How can a small helical protein grip a surface that mixes aromatic rings, charged groups and exposed backbone? Rings offer area to bury, but any polar group buried alongside them gives up water and needs a new partner. That is the problem posed by this site, made of loops and strands, on a PEP-CTERM sorting domain-containing protein from Massilia.

Target sequence: MKLLKSLLLTVGVAMSFAAQAATINFSDYSGSLASVGDVHFSLAGDGEQGTPSVEGGYLFNSIDGPTYPTNSILKLAFDKNVTGVKFVFDIFGYRTTPTWSLYDANRTLISSGSLSTHADTFYDVSQFSNVRSLEFYNGGNNWYFGIKQLEYAVQAVQVPEPGILPLLGLGIAGFMMARRRSAAK

Starting binder sequence: MEEFLKKFKEGLKKDPEQAKKDAIKRLFNIYLEAKDQGDDERVHEVKMTRTELNDLYQEVKAQQ

A model of the two together, with the target as the first chain:
Amino acid sequence: MKLLKSLLLTVGVAMSFAAQAATINFSDYSGSLASVGDVHFSLAGDGEQGTPSVEGGYLFNSIDGPTYPTNSILKLAFDKNVTGVKFVFDIFGYRTTPTWSLYDANRTLISSGSLSTHADTFYDVSQFSNVRSLEFYNGGNNWYFGIKQLEYAVQAVQVPEPGILPLLGLGIAGFMMARRRSAAK
Amino acid sequence: MEEFLKKFKEGLKKDPEQAKKDAIKRLFNIYLEAKDQGDDERVHEVKMTRTELNDLYQEVKAQQ
Repeated sequence: MKLLKSLLLTVGVAMSFAAQAATINFSDYSGSLASVGDVHFSLAGDGEQGTPSVEGGYLFNSIDGPTYPTNSILKLAFDKNVTGVKFVFDIFGYRTTPTWSLYDANRTLISSGSLSTHADTFYDVSQFSNVRSLEFYNGGNNWYFGIKQLEYAVQAVQVPEPGILPLLGLGIAGFMMARRRSAAK
Repeated sequence: MEEFLKKFKEGLKKDPEQAKKDAIKRLFNIYLEAKDQGDDERVHEVKMTRTELNDLYQEVKAQQ
């Protein structure tokens, strides 16, 4: 009974470390923002170079908030594989069709899609795994856009167990043998 | 928005780059206020005004 309960607690603890969810609300920041936790922000396309900026609760594809010049791509790079990606996006205009793209660690495209020109539109792309970057492309018209919120979950790294179950078994057997010696006198 | 565009046109004559920068930031603040108040008509009007602002700027830039 005790050993089974201990094993269940051990398995439960291991399973509880499988993913770590994060939410970034850009209303918590202002000015140049190069990173938050496991996420790094950069201007990765054509145009203005520098660190992306936060103003009025949005992270922009520009160094000086909602203005020109801009960069055509805002890139969010994750230090680890992530899943559970969701975001709120606004292009602040109607003349372009912006896009999102998810890439893995090898820069292989996982998925992409079009973005609405409606204000503050929510997107759920959480079904995709092994994400290492999210890129927003403005549609090529030097148009500024912003993201208001990002959600993601860091994927657990599956580390090969060093035979913890055999080692635990040997420990239990040794403990039982010690108890028998004690009881025998 | 007509008063806003009138002032913008005057600013374009003096310093087109600064006028554009200032006007865009003012429109952004108006946009945020309209969203906070739930004024969907104003949100739409700001986006339309932003389009017209850009057209006026490009017209001036083309003459330089």

The binder has 64 residues and faces the target with helices 2 and 3. All structures and outcomes here are computed predictions, not laboratory measurements. Each candidate mutates the reference, the best binder so far, and is compared with it.

## Candidate 1

Problem: What does F28I, in helix 2, do to the complex?

Solution: It ranks far lower. The binder's F28 rests against target E55, G56, Y58, F60, P66 and F92, whereas the mutant cannot be placed with confidence. A shorter, branched side chain probably cannot replace the flat ring.

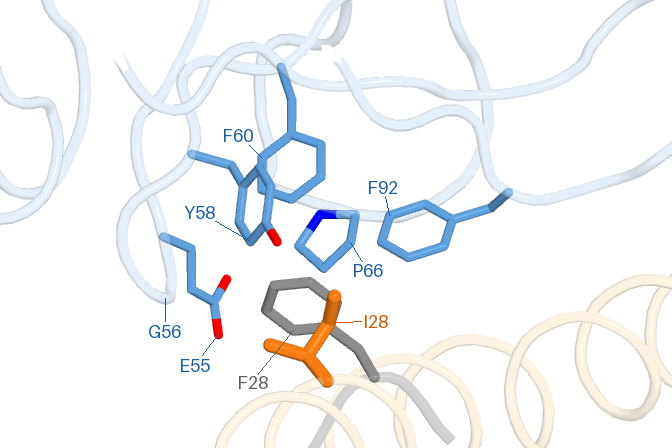
F28I near target Y58, F60, P66 and F92, with the old side chain gray, the new one orange and target residues blue. Only one of the repeated predictions is pictured each time, with dashes for its possible hydrogen bonds; some don't hold up in repeat predictions, and the text doesn't count them.

## Candidate 2

Problem: How does K25Q fare, one turn earlier in that helix?

Solution: It is predicted to be deleterious. K25 forms salt bridges with target E55 and D64, hydrogen-bonds to the D64 backbone and touches T67. Neutral glutamine manages only a hydrogen bond to E55, suggesting that the charge matters.

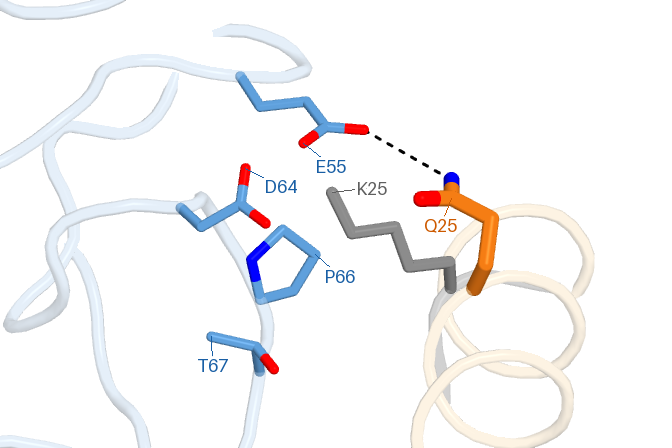
K25Q with target E55, D64, P66 and T67.

## Candidate 3

Problem: What follows from K20L, also in helix 2?

Solution: The candidate ranks far higher and becomes the reference. K20 lay against target Y68, while leucine has no persistent contact. Elsewhere, binder K21 reaches Y68, K25 reaches P66 and K47 reaches G93, though F28 leaves E55. The gain may be indirect, perhaps from a small shift in how the helices sit.

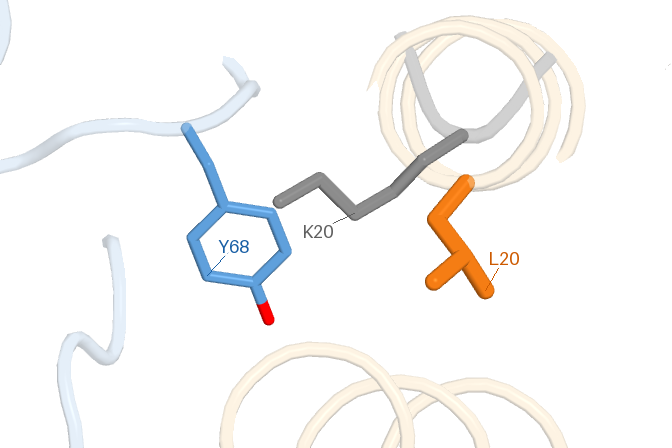
K20L beside target Y68.

## Candidate 4

Problem: Does K47M, in helix 3, change the ranking?

Solution: It is predicted to be neutral, so the reference stays. Methionine keeps lysine's packing on target F92, G93 and Y94 but lacks its hydrogen bond to the T117 backbone. The long hydrocarbon stretch seems to matter more than the charged tip.

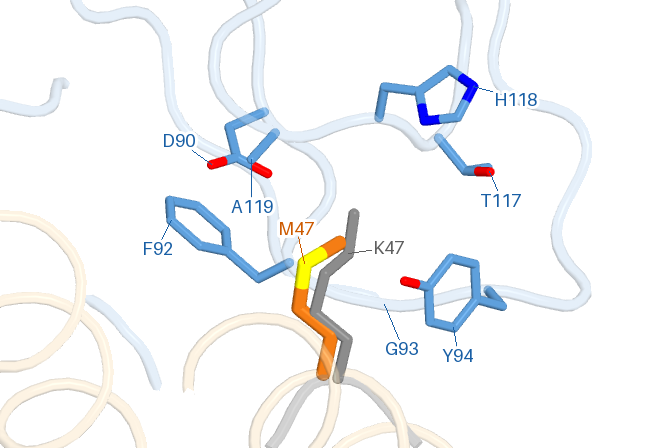
K47M with target F92, G93, Y94 and T117.

## Candidate 5

Problem: What is the effect of I24S, in helix 2?

Solution: It is predicted to stabilize the complex and is carried forward with K20L. Isoleucine touched target Y68 and Y144; serine touches T67 and Y68. Binder L20 now meets Y68, and R50 gains a hydrogen bond to the target's I91 backbone, although some other packing is lost. A smaller side chain may let the helix settle against this loop.

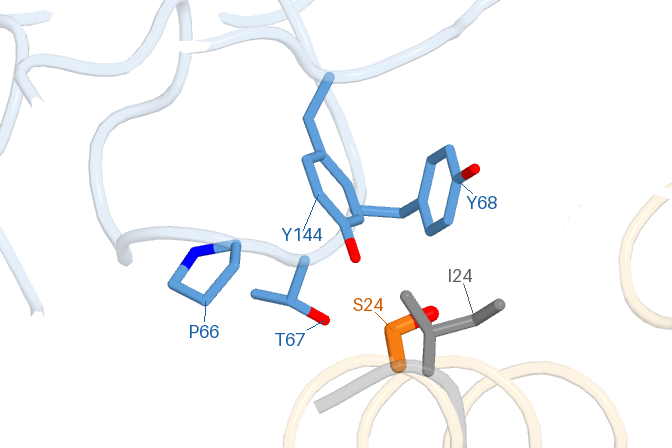
I24S with target T67, Y68 and Y144.

## Candidate 6

Problem: How do F28Y in helix 2 and N54F in helix 3 fare together?

Solution: The pair ranks far lower. Y28 keeps most of the ring's packing and hydrogen-bonds to the backbone of target E55 and G56. Position 54 moves from target W143 to Y68 and N142. This candidate alone cannot separate the two effects.

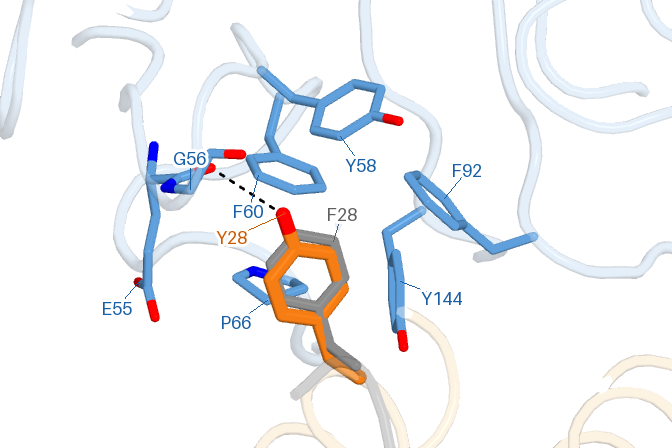
F28Y with target E55, G56, Y58, F60, P66 and F92.

## Candidate 7

Problem: What does F28Y do by itself?

Solution: It is predicted to be strongly deleterious. The ring retains its packing and the hydroxyl again finds the E55 and G56 backbone, but binder R50 loses its backbone partners, target I91 and Y144. Accommodating the hydroxyl may displace the binder. This mutation suffices for a large loss, leaving the effect of N54F unknown.

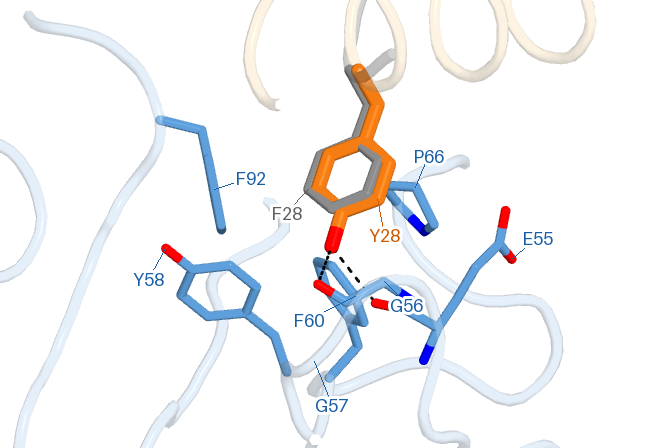
F28Y with target E55, G56, Y58, F60, P66 and F92.

## Candidate 8

Problem: Where does Y31K, in helix 2, rank?

Solution: Far lower than the reference. Y31 hydrogen-bonds to target D90 and packs against D90 and F92. Lysine still touches F92, bridges to D90 and D120, and hydrogen-bonds to Y58. Those additions do not explain the drop; possibly a flexible, charged chain covers F92 less well than a ring.

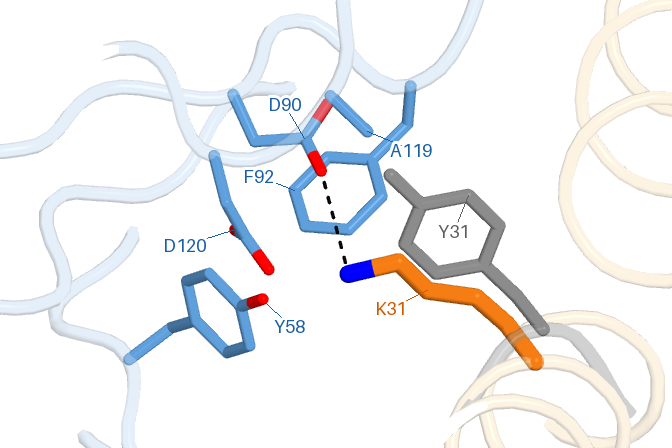
Y31K with target Y58, D90, F92 and D120.

## Candidate 9

Problem: What happens with K25E, a charge reversal in helix 2?

Solution: The mutation is predicted to destabilize the complex greatly. The salt bridges to target E55 and D64 disappear, and glutamate only grazes D64, P66 and T67. Repulsion between acids would explain a larger loss than with glutamine.

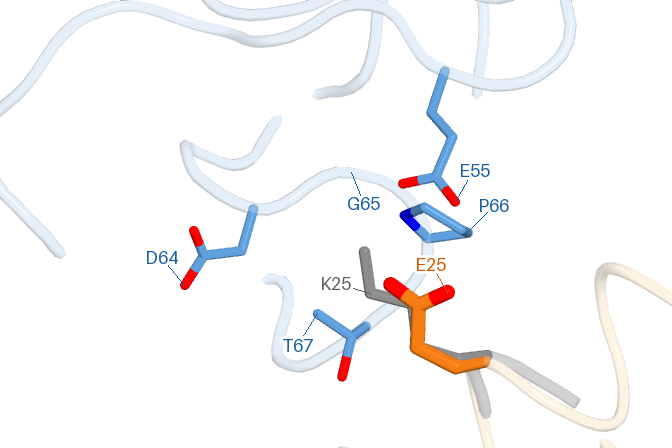
K25E with target E55, D64, P66 and T67.

## Candidate 10

Problem: How does H44K, in helix 3, compare?

Solution: It ranks lower. Histidine both packs against target Y94 and hydrogen-bonds to it, while lysine hardly reaches it. Binder R50 also loses backbone hydrogen bonds. A compact polar ring appears to suit this tyrosine better.

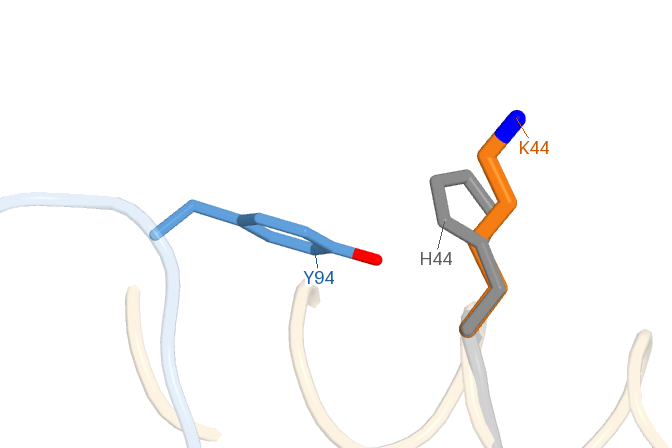
H44K beside target Y94.

## Candidate 11

Problem: What comes of F28N, in helix 2?

Solution: A large destabilization is predicted. Of the ring's target partners, asparagine keeps only P66, giving up G56, Y58, F60 and F92. Small and polar, it probably leaves this aromatic patch poorly covered.

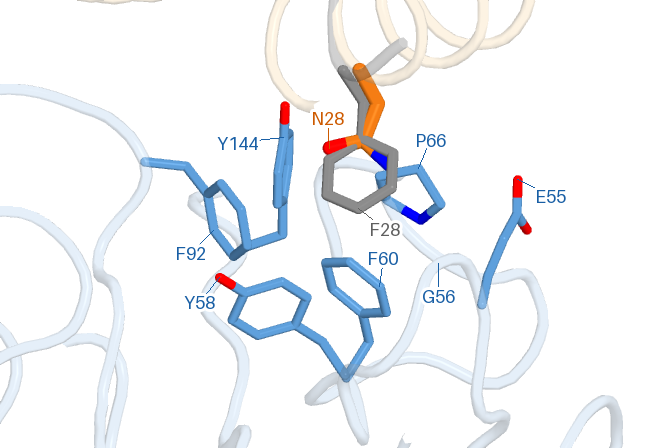
F28N with target Y58, F60, P66 and F92.

## Candidate 12

Problem: What do K25W in helix 2 and T51V in helix 3 do jointly?

Solution: They are predicted to be strongly deleterious. Tryptophan lies on target E55 and P66 without lysine's salt bridges. Valine touches G93 but gives up threonine's packing on R95 and its hydrogen bond to the Y94 backbone. Binder H44 also leaves Y94. Either mutation could contribute.

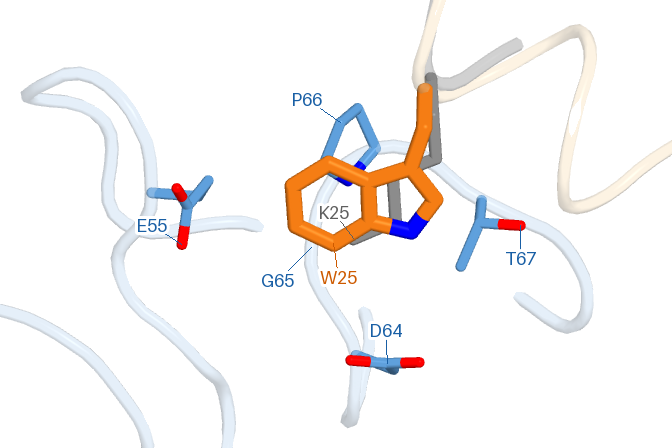
K25W with target E55, D64, P66 and T67.

## Candidate 13

Problem: How does F28Y fare when paired with R50Y, in helix 3?

Solution: This candidate ranks far lower. Y28 contacts only target F60 and P66. Y50 preserves arginine's packing on F92, W143 and Y144, but trades hydrogen bonds to Y68 and the I91, F92 and Y144 backbone for one to the N142 backbone. Since F28Y is costly alone, R50Y cannot be judged separately.

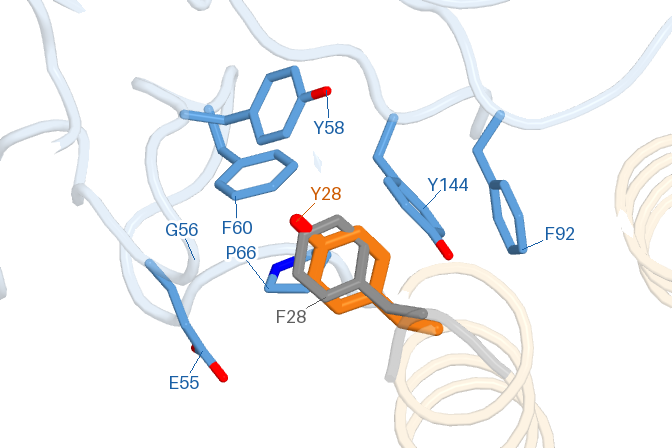
F28Y with target Y58, F60, P66 and F92.

## Candidate 14

Problem: What does K21E, in helix 2, bring?

Solution: It is predicted to destabilize the complex substantially. The backbone of K21 hydrogen-bonds to target T67, whereas E21 only brushes T67 and Y68. Glutamate has the same backbone, so the cause is presumably indirect, perhaps repulsion from D64, which paired with K21 in the starting design.

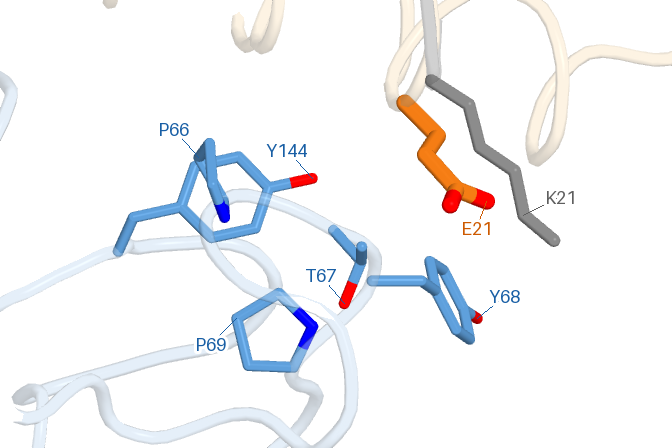
K21E with target P66, T67 and Y68.

## Candidate 15

Problem: How does K25S, in helix 2, compare with the reference?

Solution: It ranks far lower. Serine loses the salt bridges to target E55 and D64 and scarcely touches P66. Lacking both charge and reach, it seems unable to keep even the hydrogen bond that glutamine made.

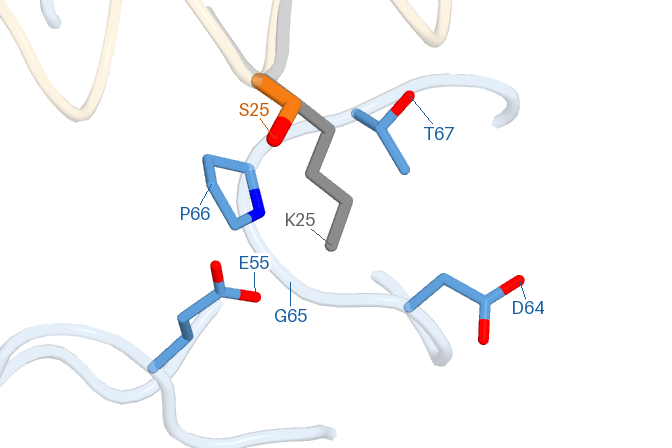
K25S with target E55, D64, P66 and T67.

## Candidate 16

Problem: What is predicted for S24G, in helix 2?

Solution: The mutation is predicted to be deleterious. Glycine gains a backbone hydrogen bond to target Y144 but loses serine's packing on T67 and Y68. It also tends to loosen helices. With isoleucine and glycine both below serine, a small side chain seems preferable to a bulky one or none.

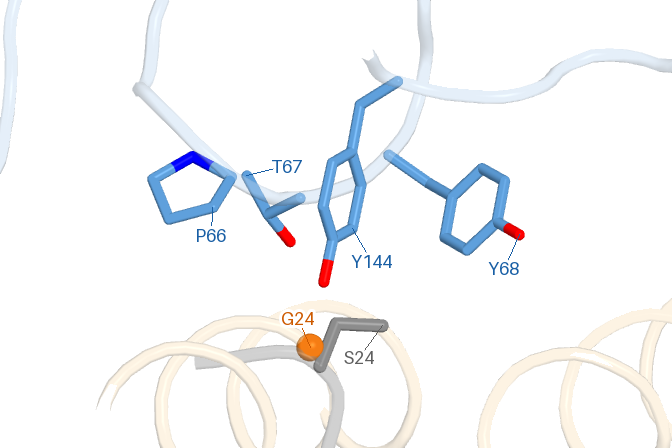
S24G with target T67, Y68 and Y144.

## Candidate 17

Problem: What do R42L and L53I, both in helix 3, do together?

Solution: They rank higher and give a new reference. Neither original residue holds a lasting target contact, nor does L42, and I53 only grazes target Y68. Binder K21, S24 and F28 gain packing, while R50 loses hydrogen bonds to Y68 and the I91 backbone. These contacts offer no clear explanation, and neither mutation can take the credit alone.

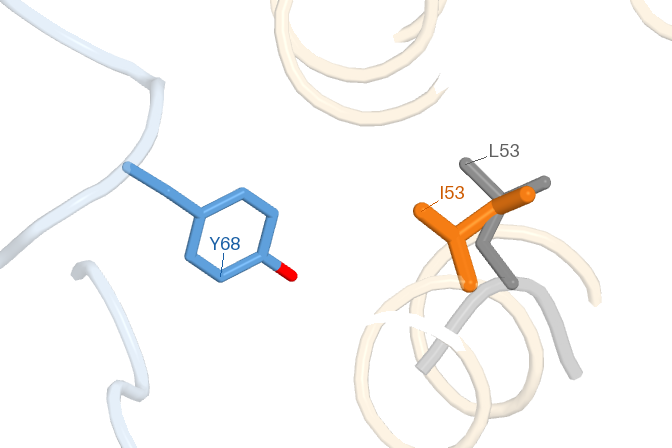
L53I beside target Y68.

## The resulting design

The best design carries K20L, I24S, R42L and L53I. It ranks far higher than the start, and its interface is predicted with confidence.

Final binder sequence: MEEFLKKFKEGLKKDPEQALKDASKRLFNIYLEAKDQGDDELVHEVKMTRTEINDLYQEVKAQQ

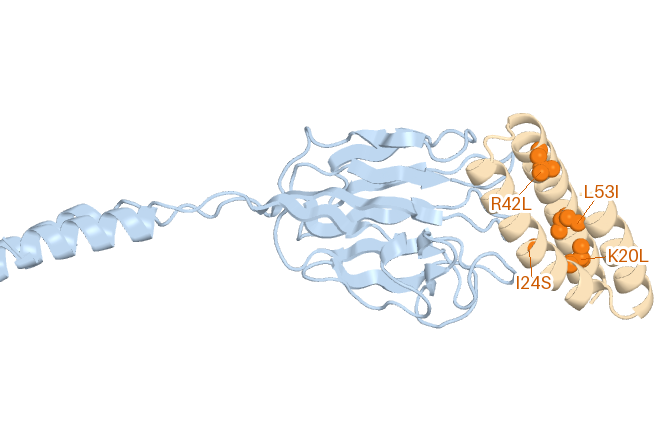
The final complex, with the target pale blue, the binder pale orange and side chains that differ from the start as orange spheres.

## What the predictions favor

On binder helix 2, the predictions favor phenylalanine at 28 against target Y58, F60, P66 and F92, and lysine at 25 to pair with E55 and D64. They also favor tyrosine at 31 against D90 and F92, serine at 24 beside T67 and Y68, and leucine over lysine at 20.

On helix 3, histidine at 44 suits target Y94, while 47 accepts lysine or methionine along F92 to Y94. Binder R50, T51 and N54 meet target W143, and E52 and D55 pair with R95, but none of these positions is tested alone. L42 and I53 are favored as a pair.

The changes to avoid are shrinking the ring at 28 or adding a hydroxyl to it, removing the positive charge at 25, and placing glutamate at 21, glycine at 24, or lysine at 31 or 44. Extra hydrogen bonds and salt bridges do not guarantee better predicted binding here; fit and well-placed charge appear to matter more.